Interviewer: The target is a metallopeptidase family protein from Clostridia: MDAFPSINEILEILNEIAEEIPGEFFRRLNKGIILLPDYKLHKNSKDPNKLYVMGEYSSDITGRQIRIYYGSLKKVYHDMPLEILKVKLKDVLLHEFTHHLESLAGENNLEIKDATALAKYMENDF

The starting antibody Fv is: VH: QVQLVQSGAEMKKPGASVKVSCKASGYTSTKDVFHWVRQAPGQGLEWMGWIALYNGETNYAQKFQDWVTMTRDTSINTAYMELRLRSDDTAVYYCARSDSINRGSDMEDWGQGTLVTVSS VL: DIQMTQSPSFLSASVGDRVTITCRASQGIRKFLAWYQQKPGKAPKLLIYAAEVLHRGVPSRFGGSGSGTEFTLTISSLQPEDFATYYCQQGYEVPLTFGPGTKVEIK

Predicted starting complex, target first:
């Protein structure tokens, strides 16, 4: 049918998903959520069955960032109907927010309630 | 389409403060960040910092840390930049918005700029 | 802080020319690079983000490439409305920093 959505179309879908995420979960995400055009292979990836990284969470002295790899999404989901693709994109993004909240909970007396709230939010099918 | 409208030009003396406003209209997200970027006459662009509209969280360039205060009023979708002025702070001050995605990385929409002139 | 440099500082070209502008970062910034166009008296306008992705509404004659420390902006066939100053900007870490600009003028 149609080709896989363009990177700008994926960006728009991700922005719609982000609007549904509680604002408190963006706290201290100072380097933001970045949609990158490349694909990325997992360190354990093996030919011929490559393993693609679709999203990742980074936390270092310069800040905290979620990265989403358009090239990886295209490789993994190229034949997926749009409605199912949107569900998968939401899953990818929420997975990285889980890492973000877990990282905050592990830093300097951070409340565990943020991680619990995200887990409950994800259970309610967002 | 998001539009950013800034407050008008200001003339100030060294030691005074200026508060520039930036009102967003059109589609906006509470997760957006608003940057402040200045440009002295005939010079390039200098990033000053950003503020998250949702919670007021800020990131300032070290150069401006003791001189700038960024605030916002979510009820009217407005960001503010207040700067304690020195004689070399004459510039056009821009606000700019980053999307919920690419948040804090690039500046998608820009205000028209506010000229602040500092004269003794 | 990450220092950004641009080459050339100034470029004189004719309508229809192919124009290439180079931007260098003082350390690796992956693809966290944006390009902006600014005309006199106007705010900058985003052209390219993530080093190579055209922002919506930007003409296809603009292109970007690069990764790591070296990046290029290309205008494949210069038009009269393209005479402006072009800035690169890294978005890899705070403080966000701009290159010094490349002014493109009509020959």
């Amino acid at each position: 049918m149609d080709a896989f959505p363009s990177i700008n179309e994926i960006l728009e879908i991700l922005n719609e998903i982000a609007e549904e995420i509680p604002g408190e979960f963006f706290r201290r995400l100072n380097k933001g959520i970045i949609l990158l055009p490349d694909y990325k292979l997992h360190k354990n990836s093996k030919d011929p069955n490559k393993l693609y990284v679709m999203g990742e969470y980074s936390s270092d002295i310069t800040g905290r960032q979620i990265r989403i790899y358009y090239g990886s999404l295209k490789k993994v989901y190229h034949d997926m109907p749009l409605e199912i693709l949107k569900v998968k994109l939401k899953d990818v993004l929420l997975h990285e927010f889980t890492h973000h909240l877990e990282s905050l909970a592990g830093e300097n007396n951070l409340e565990i309630k943020d991680a619990t709230a995200l887990a409950k939010y994800m259970e309610n099918d967002f | 389409q998001v539009q950013l409208v800034q407050s008008g030009a200001e003339m100030k003396k060294p030691g005074a403060s200026v508060k520039v406003s930036c009102k967003a209209s059109g589609y906006t997200s509470t997760k957006d960040v608003f940057h402040w970027v200045r440009q002295a006459p005939g010079q390039g662009l200098e990033w000053m910092g950003w503020i998250a509209l949702y919670n007021g969280e800020t990131n300032y360039a070290q150069k401006f840390q003791d001189w700038v205060t960024m605030t916002r009023d979510t009820s009217i979708n407005t960001a503010y930049m207040e700067l304690r002025l020195r004689s070399d702070d004459t510039a056009v001050y821009y606000c700019a918005r980053s999307d919920s995605i690419n948040r804090g990385s690039d500046m998608e929409d820009w205000g028209q700029g506010t000229l602040v002139t500092v004269s003794s | 802080d990450i220092q950004m440099t641009q080459s050339p500082s100034f470029l004189s070209a004719s309508v229809g020319d192919r124009v290439t502008i180079t931007c260098r970062a003082s350390q690796g910034i992956r693809k966290f690079l944006a390009w902006y166009q600014q005309k006199p008296g106007k705010a900058p306008k985003l052209l390219i983000y993530a080093a190579e992705v055209l922002h919506r509404g930007v003409p296809s004659r603009f292109g970007g490439s690069g990764s790591g420390t070296e990046f290029t902006l290309t205008i494949s066939s210069l038009q009269p409305e393209d005479f402006a100053t072009y800035y690169c900007q890294q978005g890899y870490e705070v403080p966000l920093t701009f290159g010094p600009g490349t002014k493109v003028e009509i020959k």

Where do they meet?

Designer: Every structure and outcome here is a computed view of the interface, not a laboratory measurement. H: and L: mark the antibody's heavy and light chains, each numbered sequentially; unprefixed residues are the target's.

The third heavy loop rests H:I101 against helical L11, L14 and N15, and strand residue I33. The other heavy loops reach from E19 to N30. The light chain meets N8, I34, P37 and D38, and approaches R67.

Interviewer: Does H:D99P+H:R103H enhance binding?

Designer: Yes, binding is predicted to improve, making this the baseline. In the third heavy loop, proline gives up aspartate's hydrogen bond to N15, and histidine loses arginine's to the L29 backbone. H:E57 gains contact with R27, but these changes hardly explain the improvement.

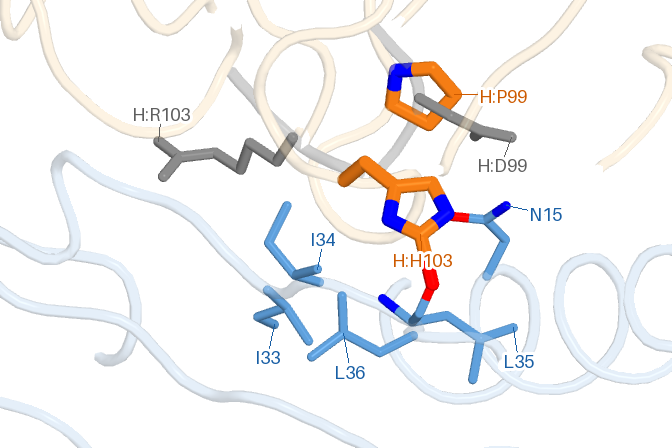
H:D99P+H:R103H near N15 and I33, with old side chains gray (overlaid on the new pose), new ones orange and target residues blue. These views use one predicted model apiece and draw its polar contacts as dashes; the text goes by what most predictions agree on, which may be fewer bonds.

Interviewer: Is H:K31Y+H:I101T+H:G104V harmful or helpful?

Designer: Very harmful, by prediction. Tyrosine replaces a lysine that hydrogen-bonds to the A18 and I21 backbones, threonine brings polarity beside L11 and I33, and valine adds bulk near I34. The variant cannot be placed reliably, so the cause is uncertain.

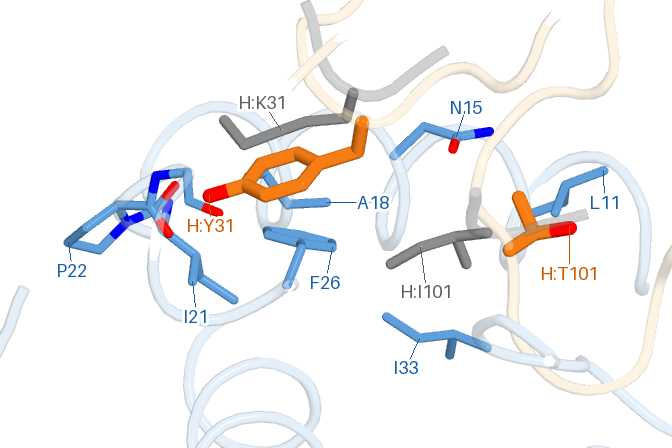
H:K31Y and H:I101T overlaid on the baseline pose, near I21, F26 and L11.

Interviewer: Is H:I101T+H:H103W deleterious to binding?

Designer: Yes, it is modelled as deleterious. Threonine adds a hydrogen bond to N15 but loses L11 and I33. Tryptophan settles against F26, L29 and G32, while H:E57 stops contacting R27. Lost hydrophobic contact at H:101 may outweigh the gains, though neither mutation is tested alone.

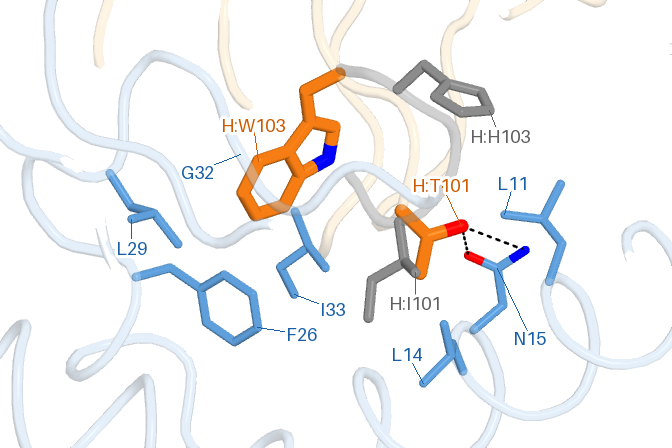
H:I101T+H:H103W with L11, N15, F26 and I33.

Interviewer: After H:K31E+H:Y54M+H:H103A, does the antibody attach better?

Designer: No, it is predicted to attach far less well. Glutamate cannot donate lysine's hydrogen bonds to the target backbone, and methionine lacks the hydroxyl of H:Y54, which bonds to the F26 backbone. H:H103 only grazes I33 beforehand. Without a dependable pose, these explanations remain inferences.

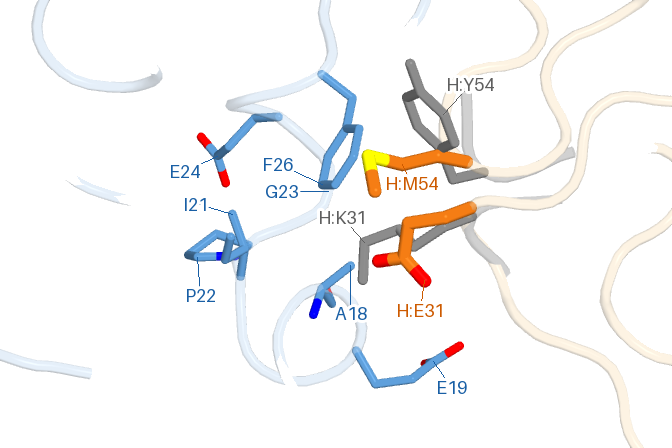
H:K31E and H:Y54M overlaid on the baseline pose, near E19, G23 and F26.

Interviewer: What would you expect H:E57W+L:V53Q+L:R56H to do to binding strength?

Designer: Probably weaken it greatly. In the baseline, H:E57 bonds to the R28 backbone, L:V53 rests against I7, and L:R56 forms a salt bridge with E12. The replacements could disturb each interaction, but the predicted arrangement is too uncertain to tell.

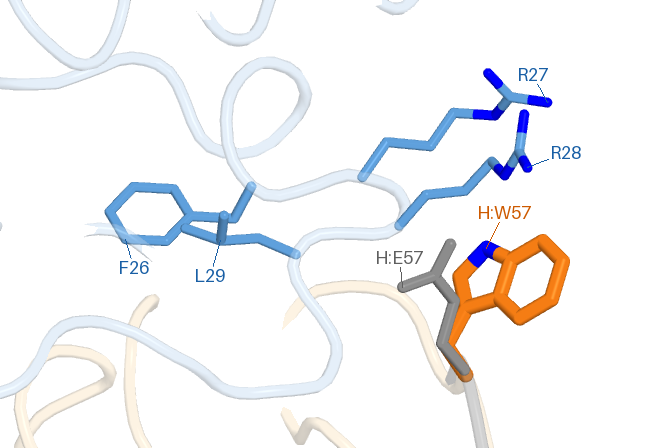
H:E57W overlaid on the baseline pose, beside R27 and R28.

Interviewer: Does H:N59Y+H:S100F+L:Y49N enhance binding?

Designer: No, predicted binding is about unaltered, so the baseline stays. Phenylalanine nestles among F26, L29, G32 and I33, but the framework mutation L:Y49N loses a hydrogen bond to N8, and H:Y59 finds no lasting partner. Gains and losses may cancel.

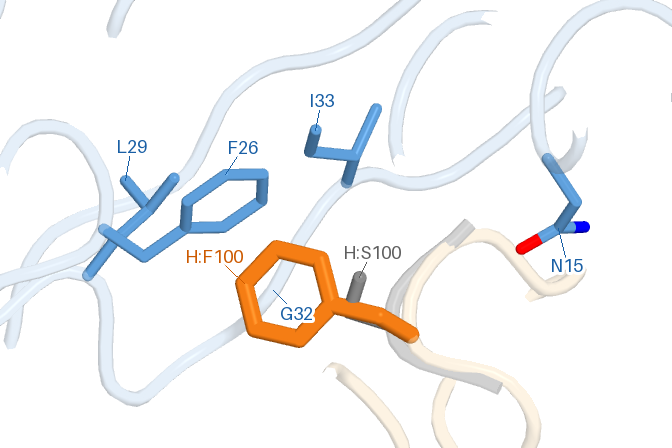
H:S100F with F26, L29, G32 and I33.

Interviewer: Is H:I101V+L:R30E+L:E93G harmful or helpful?

Designer: Very helpful in the prediction, and it becomes the baseline. In the first light loop, L:R30 puts a positive charge near R67; glutamate turns that repulsion into a salt bridge. This is the likeliest cause, though not isolated. Valine keeps isoleucine's contacts, and glycine gives up only a glancing touch on T62.

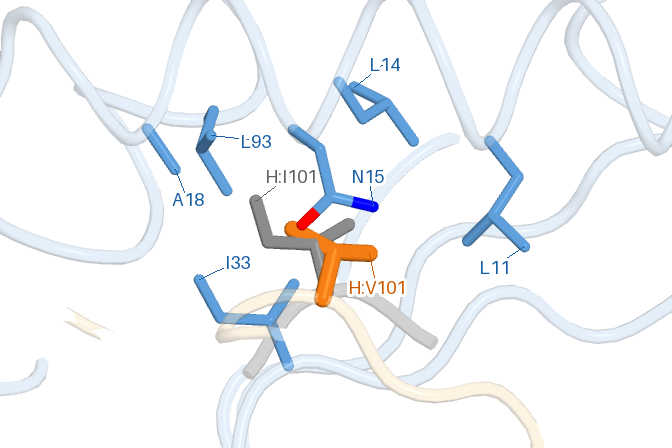
H:I101V with L11, L14, N15 and I33.

Interviewer: Is H:Y27D+H:S100G+L:R56N deleterious?

Designer: No, it is computed to be neutral, and is not kept. Glycine still bonds to N15, using its backbone, and aspartate loses only faint contact with E19. L:N56 gains a hydrogen bond to N8, perhaps offsetting the one lost between L:Y92 and K31.

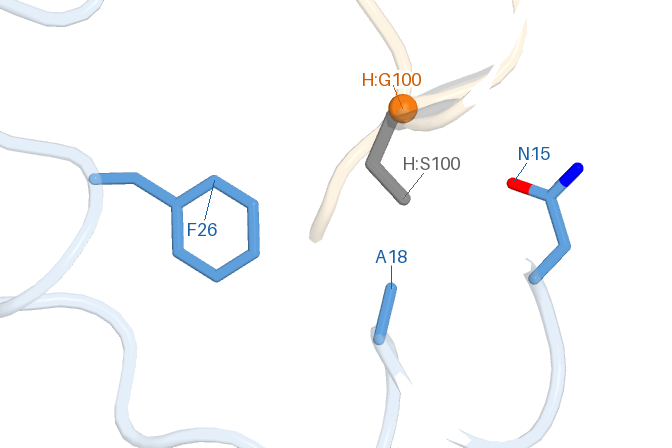
H:S100G with N15, A18 and F26.

Interviewer: After H:T28D+H:V101I+H:N102L, does the antibody attach better?

Designer: No, it is expected to attach less well. H:L102 only brushes I33 and I34, losing the backbone pairing with I33. Isoleucine matches valine's contacts. H:D28 puts a negative charge near E19, which might be unfavorable, although their contact is marginal.

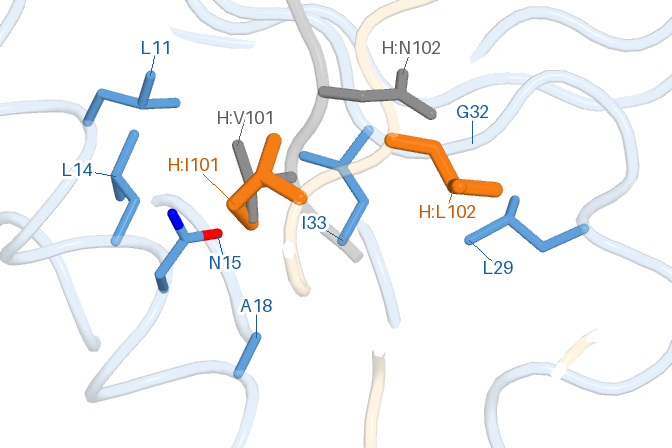
H:V101I and H:N102L with L11, N15 and I33.

Interviewer: What should H:L53S+H:N102L+L:P95S do to binding, if anything?

Designer: Probably strengthen it, the prediction says, so this becomes the baseline. Leucine again loses the I33 pairing but now lies against hydrophobic L11. Neither serine holds onto the target, yet H:H103 gains N30 and L:V94 gains T62, perhaps through loop adjustments. H:N102L also appears in the preceding trial, so its companions seem to matter.

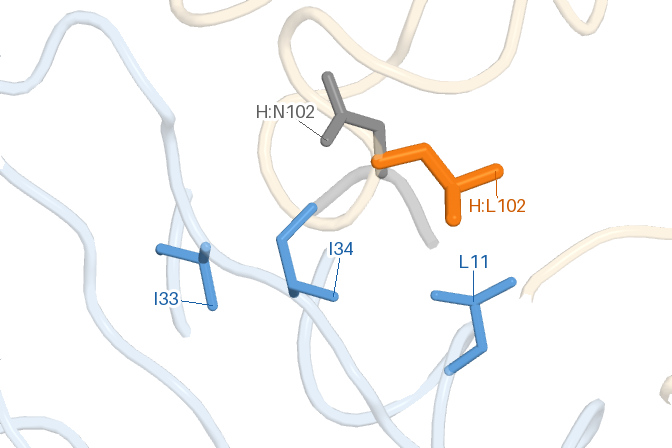
H:N102L with L11, I33 and I34.

Interviewer: Does H:Y54S+H:D106G+L:F32L enhance binding?

Designer: Yes, modelled binding improves, giving a new baseline. Serine sits against F26, where tyrosine by now only skims G23. L:L32 keeps I34 but sheds L36, Q65 and R67, and H:H103 leaves N30. H:L102 regains backbone pairing with I33, possibly because glycine relaxes that loop without itself engaging the target.

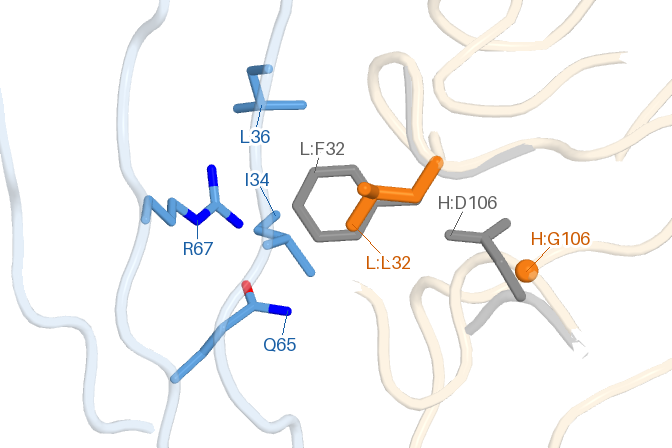
L:F32L and H:D106G, shown with I34, L36, Q65 and R67.

Interviewer: Is H:E57M+H:P99L+L:E52F harmful or helpful?

Designer: Harmful, as predicted. Methionine touches R28 and N30 but loses glutamate's hydrogen bond to the R28 backbone. H:L99 still meets N15, while H:L102 loses its I33 pairing. Those losses may outweigh removing the negative charge of L:E52 from beside D38.

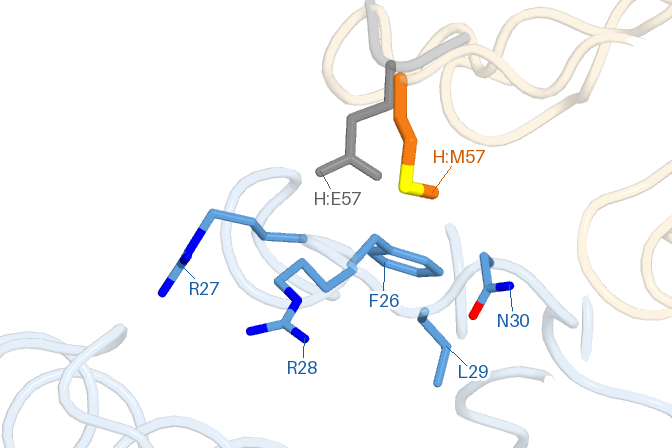
H:E57M with R27, R28 and N30.

Interviewer: Is L:A50Q+L:L54I+L:G93Q deleterious to binding?

Designer: No, it is predicted to be neutral, and the baseline stands. L:Q50 adds a hydrogen bond to the L35 backbone, L:I54 keeps its backbone bond to N8, and L:Q93 makes no persistent contact. The new bond may merely repay the cost of displacing water.

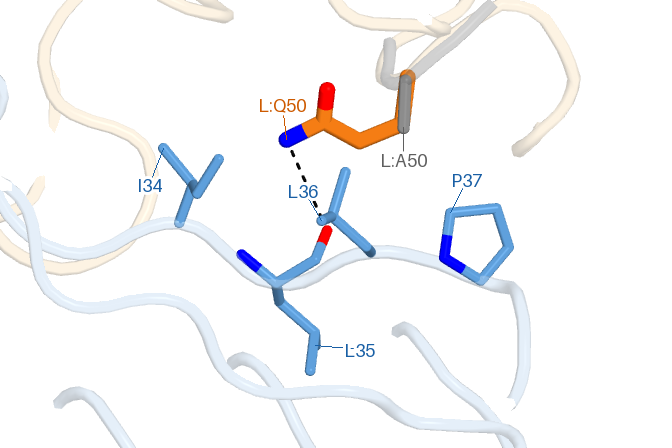
L:A50Q with L35 and P37.

Interviewer: After L:L32I+L:R56Y+L:Y92S, does the antibody attach better?

Designer: No, it is expected to attach about as before, so these are not kept. Isoleucine preserves the hydrophobic contact with I34, and serine keeps the bond to K31, which uses the antibody's backbone. Tyrosine lies along N8 and E12 and hydrogen-bonds to E12, without evident net benefit.

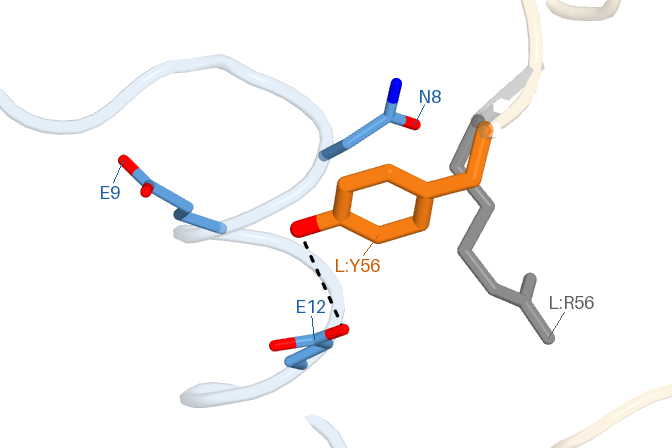
L:R56Y with N8 and E12.

Interviewer: Which design is best overall?

Designer: The one carrying H:L53S+H:Y54S+H:D99P+H:I101V+H:N102L+H:R103H+H:D106G and L:R30E+L:F32L+L:E93G+L:P95S. It is predicted to bind far better than the start, with a confidently modelled interface.

Its sequence is: VH: QVQLVQSGAEMKKPGASVKVSCKASGYTSTKDVFHWVRQAPGQGLEWMGWIASSNGETNYAQKFQDWVTMTRDTSINTAYMELRLRSDDTAVYYCARSPSVLHGSGMEDWGQGTLVTVSS VL: DIQMTQSPSFLSASVGDRVTITCRASQGIEKLLAWYQQKPGKAPKLLIYAAEVLHRGVPSRFGGSGSGTEFTLTISSLQPEDFATYYCQQGYGVSLTFGPGTKVEIK

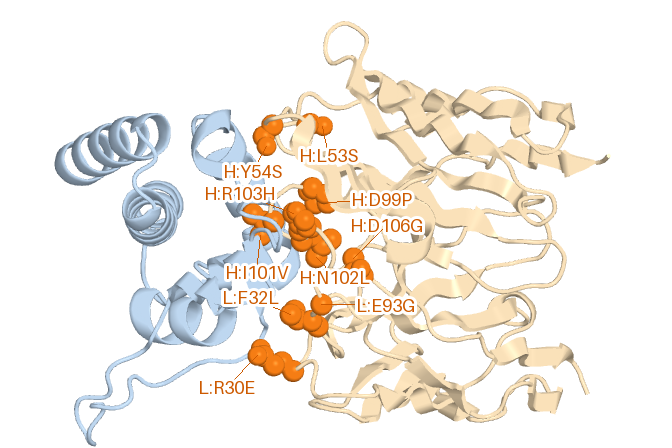
The whole final complex, target pale blue and antibody pale orange, with side chains that differ from the start as orange spheres.

Interviewer: What does this target want from a binder?

Designer: The predictions favor valine or isoleucine at H:101 against L11, L14 and I33, with that loop's backbone bonding to N15 and I33. They favor complementary charges, L:E30 facing R67 and L:K31 facing D38, and hydrophobic side chains at L:32 on I34 and L:53 on I7. They also favor keeping H:K31 and H:E57, which bond to the target's backbone.

They argue against threonine at H:101, positive charge beside R67, and assuming that extra contacts bring improvement. Because the mutations come in groups, each of these preferences is an inference.